# Tuning a nanobody against a DUF4325 protein

The target is a DUF4325 domain-containing protein from Lachnospiraceae.

Target sequence: MVYIMVFNITGERAVLDSDGDIIFDKIVKAFEKNEDVTLDFKGVNTILSIFMNSAIGHLYSKYTSDYLSKHLIIKNMSKEDLLTLKRVNERAKQFYSQQSDMSEFLREDVFNEQKNN

Starting nanobody, numbered sequentially rather than by an antibody scheme: QVKLEESGGGLVQAGGSLRLSCAASGRTDDIKVDGWFRQTPGKERELVAAISPGDILTHYADSVKGRFTISRDNAKSTVYLQMNSLKPEDTAVYYCAAKLKDEPSPYWGPGTQVTVSS

A model of the two together, with the target as the first chain:
Amino acid sequence: MVYIMVFNITGERAVLDSDGDIIFDKIVKAFEKNEDVTLDFKGVNTILSIFMNSAIGHLYSKYTSDYLSKHLIIKNMSKEDLLTLKRVNERAKQFYSQQSDMSEFLREDVFNEQKNN
Amino acid sequence: QVKLEESGGGLVQAGGSLRLSCAASGRTDDIKVDGWFRQTPGKERELVAAISPGDILTHYADSVKGRFTISRDNAKSTVYLQMNSLKPEDTAVYYCAAKLKDEPSPYWGPGTQVTVSS
């Protein structure tokens, strides 16, 4: 279990995508070692969607929703911020799924095989 | 299963415009990407443009950027290719394709001929 105090990275205001990138990297490193992560927002008074997206939404580029629901735990975030995070995660999930689908569609070897439908 | 049918091809002078349509029927809600491809005799089929659901992502071949526009009408399950400033090298059979979730290969339309005269 890796325990991340978000305040130690952002201070009172989690508002920068660059701070989100730092948290993203820490989460990915922990998951590569098969460790769960807790993000604790104690002392963080402001959390903007740009931070949420770079720290958490970006994880959907590498991990499934099922994996994240089991291995990433959020503590001490307000109900209002959790609703915002839910919206951020739904948009990130859709975006990275569509990006993957587009990339697969654009591979030349797939559409030049001339096989049936 | 998805069935695709192109329309709007034809003969046009260089500098002119055409709009291709690709009507889809069947499992249209399962489509992950729609696209347009073209092929000239003796050459491999090449990508022209692609679009994701909700028009979130679009992609264009370098040879058509700024001249062609892909778009989608979800209510009609139809994908369009607006072709402007056409050149003789745009002459080809144009195919629409749709990639569905959980299927390894796209579905293809039968193709429509576009001929650009100088």

Every structure and outcome here is a computer model's reading of the interface, and none was measured in a lab.

Trial 1. What does P53S+L57Y do in the binder's CDR2 loop? Prediction: the pair is expected to boost binding, and it becomes the current lead. L57 rested against target Q98, Q99 and M102. The broader tyrosine keeps all three, reaches target F95 and hydrogen-bonds to Q99. S53 loses the proline's backbone hydrogen bond to Q98, but the pose shifts and binder G54 and I56 form their own. Some packing outside CDR2 is lost or rearranged. Neither swap can be credited alone.

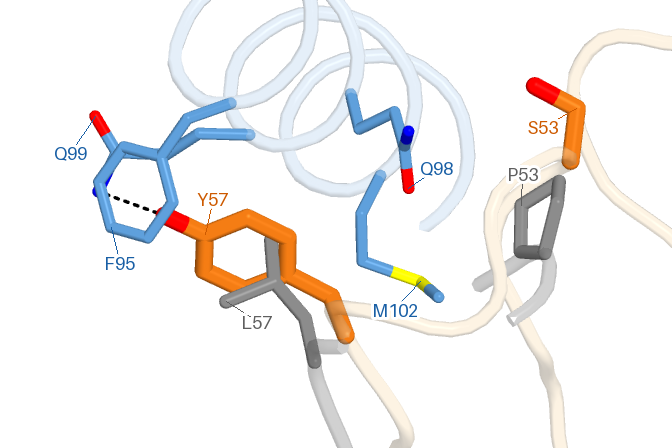
P53S+L57Y beside target F95, Q98, Q99 and M102, with old side chains gray, new ones orange and target residues blue. In every panel, a dashed line is a polar contact in that particular model; only those that persist from model to model count as bonds in the text.

Trial 2. How does A50I, at the start of CDR2, fare? Prediction: it is modelled as very harmful. The binder's alanine sits against target M102 and F105, whereas the isoleucine variant cannot be placed with confidence. Those hydrophobic neighbours should suit isoleucine chemically, so the likely trouble is space: a branched side chain needs much more than a methyl group.

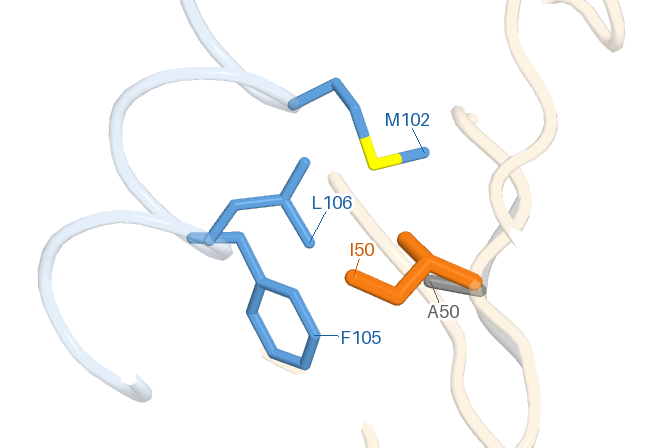
A50I laid onto the earlier design's pose, with target M102, F105 and L106.

Trial 3. What if D55E lengthens an acidic side chain in CDR2? Prediction: it looks harmless, with essentially no change, and the current lead keeps D55. Both residues hydrogen-bond to target Q98 through the backbone, which may be why side-chain length matters little. Elsewhere, binder I56 gains contact with target Q94, while binder P106 and W108 lose target Q114 and N116, respectively.

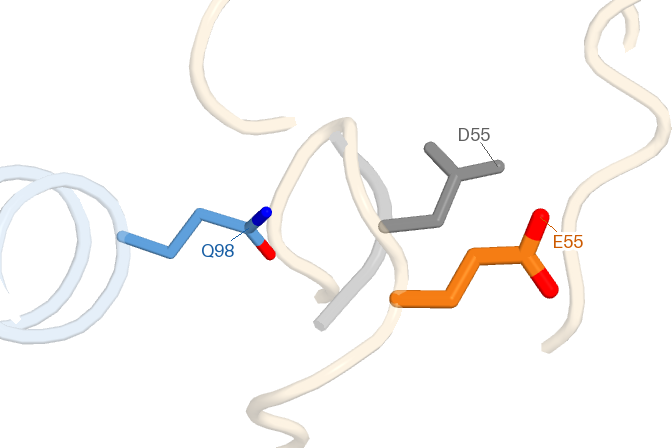
D55E with target Q98.

Trial 4. What comes of A50G+P106V, in CDR2 and CDR3? Prediction: computed binding is greatly diminished. In the current lead, A50 touches target M102 and F105, and P106 touches target Q114. The variant has no reliable pose. Glycine removes a packing methyl group and valine gives up proline's rigidity, so either swap, or both, could be responsible.

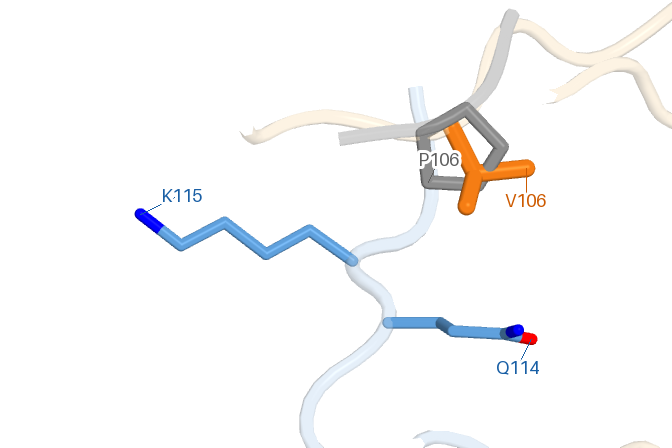
P106V laid onto the earlier design's pose, with target Q114 and K115.

Trial 5. How about K32Y+D55E, spanning CDR1 and CDR2? Prediction: the combination is expected to be very harmful. Binder K32 lay against target D101 and D55 made a backbone hydrogen bond to target Q98, but now no convincing complex emerges. Since D55E alone was harmless, suspicion falls on K32Y, which puts a bulky neutral ring where a flexible, positive side chain met an acidic one.

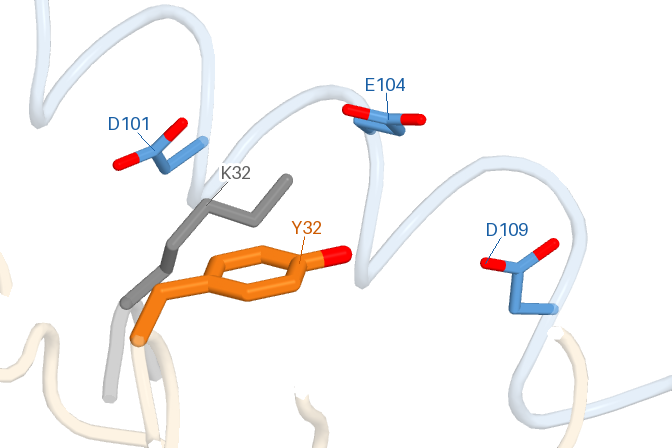
K32Y with target D101, E104 and D109.

Trial 6. What does V33F do in CDR1? Prediction: it sharply diminishes modelled binding. The binder's valine nestles among target D101, M102 and F105, and with phenylalanine the binding arrangement becomes uncertain. A compact hydrophobic side chain seems to fit this stretch of helix, while a large ring may push it away.

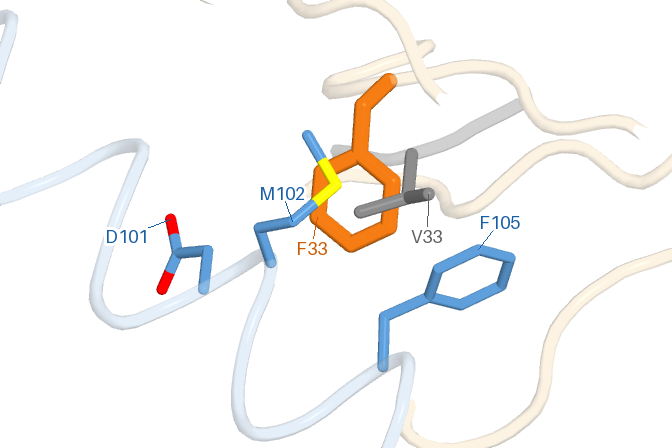
V33F with target D101, M102 and F105.

Trial 7. What happens when H59Y exchanges one ring for another in CDR2? Prediction: the swap comes out as very harmful. The binder's histidine leans on target L106, and the tyrosine variant finds no dependable placement. Tyrosine usually packs well against leucine, so the contacts offer no clear explanation, though its extra length may matter.

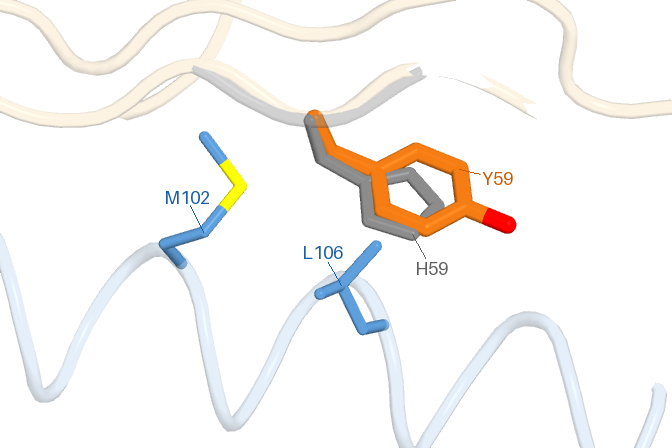
H59Y laid onto the earlier design's pose, with target M102 and L106.

Trial 8. How does CDR2 respond to Y57T? Prediction: expected binding is strongly diminished. Binder Y57 covers target F95, Q98, Q99 and M102 and hydrogen-bonds to Q99. With threonine, the model cannot settle on a complex. Threonine still offers a hydroxyl, but it is probably too short to span residues spread over two turns of helix.

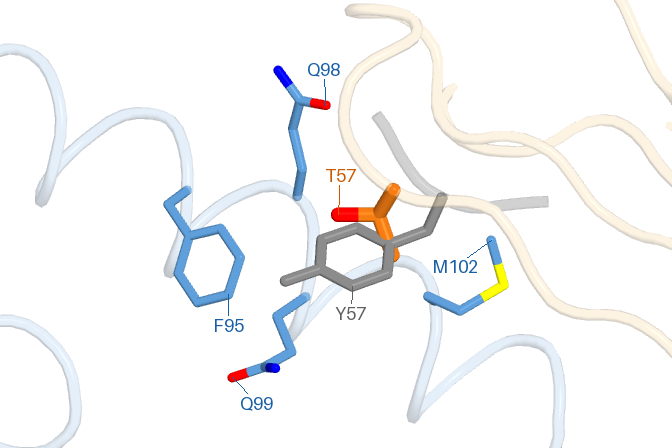
Y57T with target F95, Q98, Q99 and M102.

Trial 9. What if P106K puts a positive charge in CDR3? Prediction: the swap is computed to be harmful. The proline's contact with target Q114 gives way to a lysine that lies against target F105 and hydrogen-bonds to its backbone. The pose moves, adding some hydrophobic packing but breaking the salt bridge from binder K99 to target E108, along with contacts to target D109 and N116. Those losses plausibly outweigh the gains.

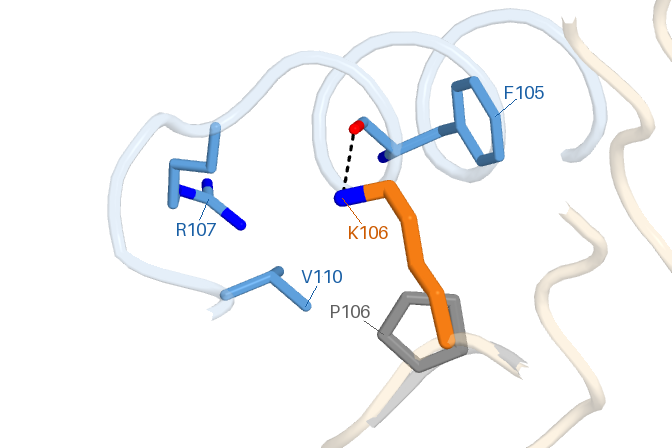
P106K, with the old binder laid onto the new pose, beside target F105, R107 and V110.

Trial 10. What is the effect of G54L in the middle of CDR2? Prediction: it is modelled as very harmful. Binder G54 makes a backbone hydrogen bond to target Q98, and the leucine variant yields no trustworthy pose. Glycine allows backbone angles that other residues resist, so leucine may distort the loop or simply crowd the helix.

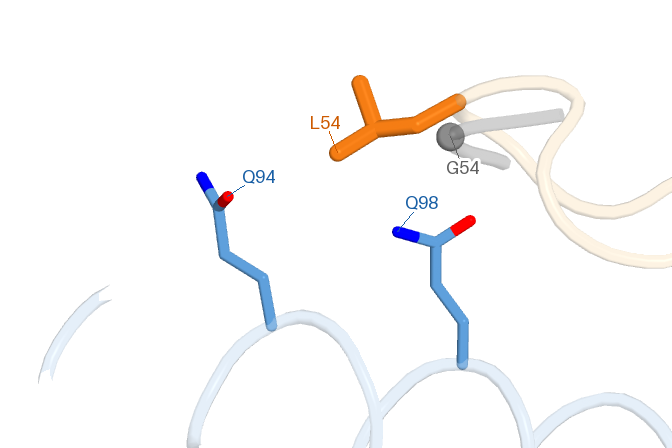
G54L with target Q94 and Q98.

Trial 11. And G54R, a charged residue at the same spot? Prediction: this also greatly diminishes computed binding. The complex is too uncertain to show whether the backbone bond to target Q98 survives. With hydrophobic and charged replacements faring alike, bulk or backbone shape is a likelier cause than polarity.

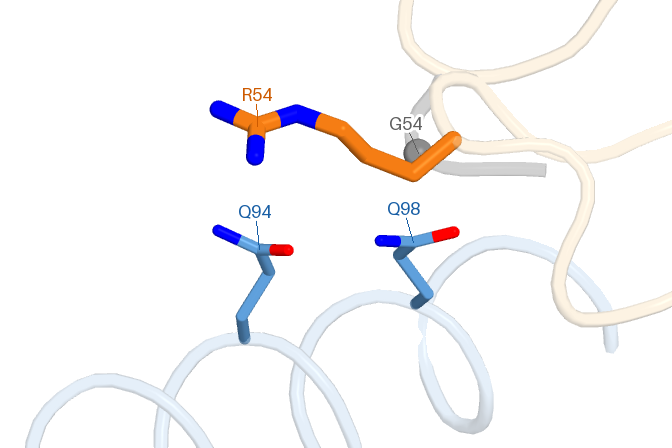
G54R with target Q94 and Q98.

Trial 12. What does S52R+Y57F do to CDR2? Prediction: together the swaps are expected to be very harmful. Binder S52 touches and hydrogen-bonds to target Q98, while Y57 lies along the same helix. The variant cannot be positioned reliably. Arginine adds considerable bulk and phenylalanine removes a hydroxyl, but this trial cannot separate their effects.

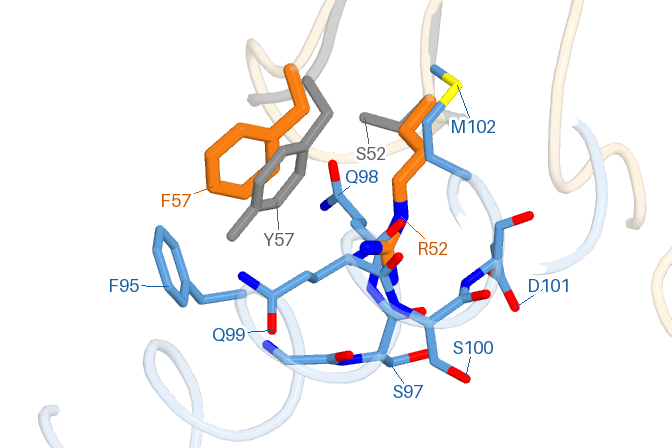
S52R+Y57F laid onto the earlier design's pose, with target residues F95 through M102.

Trial 13. How does S52W fare as a single CDR2 swap? Prediction: modelled binding is severely diminished. The serine's close, hydrogen-bonded fit with target Q98 gives way to an unresolved complex. Here the effect belongs to binder position 52 alone, suggesting a space that takes a small hydroxyl but has no room for a double ring.

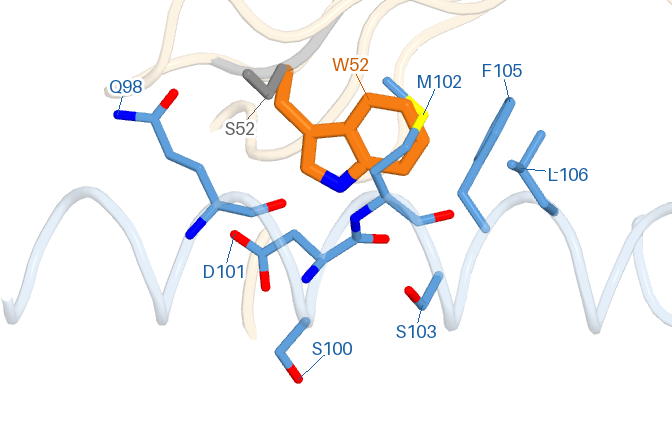
S52W laid onto the earlier design's pose, with target residues including Q98, D101, M102 and F105.

Trial 14. What about the adjacent CDR2 swaps S52K+S53L? Prediction: the pair comes out as very harmful. In the current lead, S52 hydrogen-bonds to target Q98 while S53 only grazes it, and the variant has no credible placement. Leucine may contribute, but every variant with a large residue at binder position 52 has fared badly, which points to crowding there.

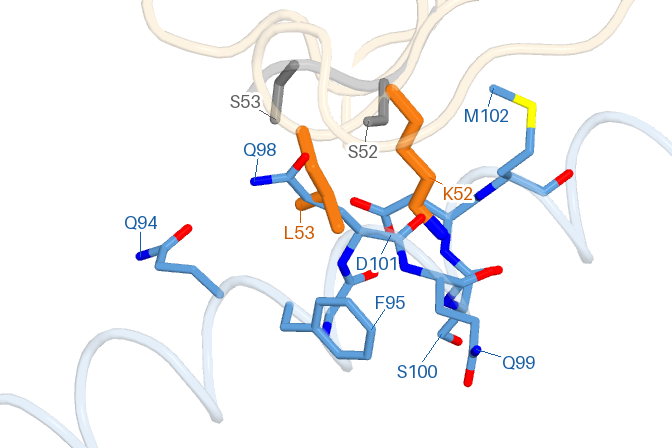
S52K+S53L laid onto the earlier design's pose, with target residues including Q94, Q98, D101 and M102.

Trial 15. What happens with G54T in CDR2? Prediction: it is expected to be harmful, though less so than leucine or arginine. Threonine keeps the backbone bond to target Q98 and adds both packing and another hydrogen bond there. However, binder I56 loses its own backbone bond and packing with Q98, and binder L47 loses target D109. Even a modest side chain seems to gain its contacts at a neighbour's expense.

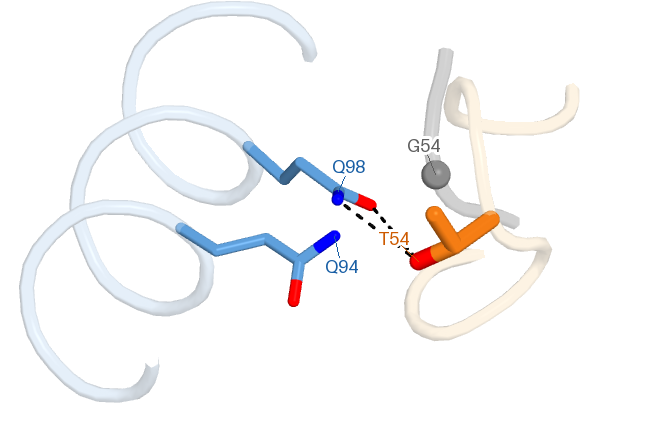
G54T with target Q94 and Q98.

Trial 16. What does Y57F do by itself in CDR2? Prediction: the swap is modelled as helpful, and this design becomes the current lead. Phenylalanine gives up the hydrogen bond to target Q99 but still covers F95, Q98, Q99 and M102, and binder I56 picks up target Q94. The ring appears to be what counts, and the hydroxyl's bond may not have repaid the cost of leaving water. This also implicates S52R in trial 12.

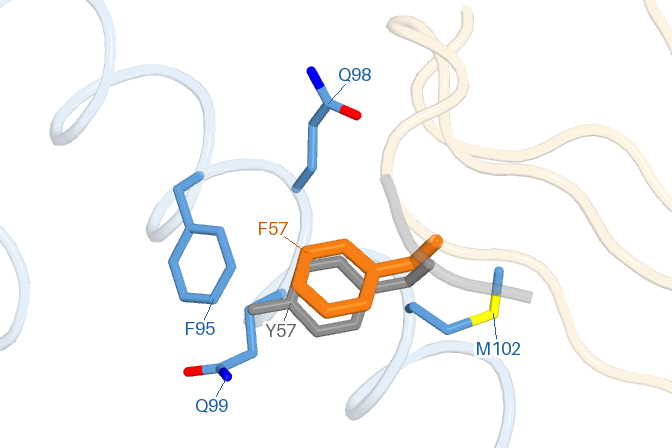
Y57F with target F95, Q98, Q99 and M102.

Trial 17. How does H59Y behave with F57 now nearby in CDR2? Prediction: it again strongly diminishes computed binding, so the current lead keeps H59. Histidine touches target L106, while tyrosine leaves the pose in doubt. The same outcome in two backgrounds suggests that the problem lies at binder position 59 itself.

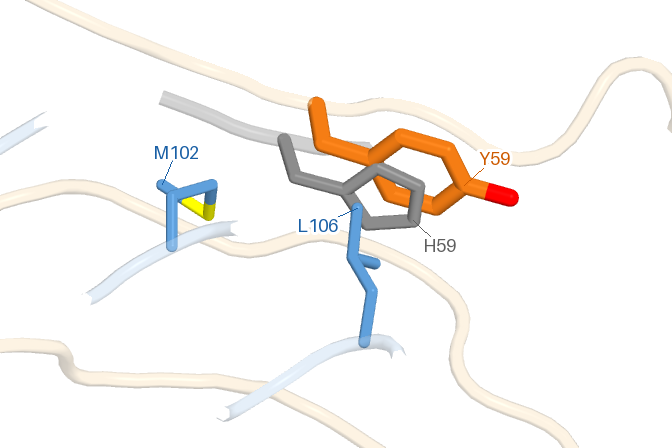
H59Y with target M102 and L106.

The best design overall comes from trial 16 and carries P53S+L57F relative to the start. It is predicted to bind far better than the starting nanobody, although confidence in its modelled interface is only moderate.

Final sequence: QVKLEESGGGLVQAGGSLRLSCAASGRTDDIKVDGWFRQTPGKERELVAAISSGDIFTHYADSVKGRFTISRDNAKSTVYLQMNSLKPEDTAVYYCAAKLKDEPSPYWGPGTQVTVSS

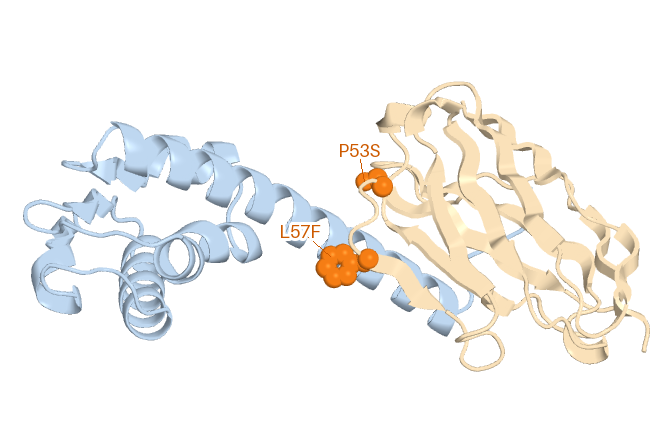
The whole final complex, with the target pale blue, the binder pale orange and side chains that differ from the start as orange spheres.

What does this target want from a binder? The predictions favor a close fit along its helical surface from Q94 to L106, with CDR2 gathered around target Q98. That means a small, hydrogen-bonding serine at binder position 52 and glycine at 54, with the backbone of residues 54 to 56 supplying further hydrogen bonds. Position 55 accepts either acidic residue, and serine at 53 was never tested alone. Position 57 does best with an aromatic ring spanning target F95 to M102, with phenylalanine ahead of tyrosine and threonine far behind.

Around target M102 and F105, the predictions favor the binder's compact hydrophobic V33 and A50. They also support keeping binder K32 beside target D101, and binder H59 against target L106. Farther along, binder P106 may help preserve the pose in which binder K99 pairs with target E108. Framework residues F37, R45, L47 and W108 add contacts but were never varied.

The main thing to avoid is extra bulk at binder positions 33, 50, 52, 54 and 59. An added hydrogen bond is no guarantee either: P106K and G54T each gain one and diminish predicted binding, while Y57F loses one and boosts it.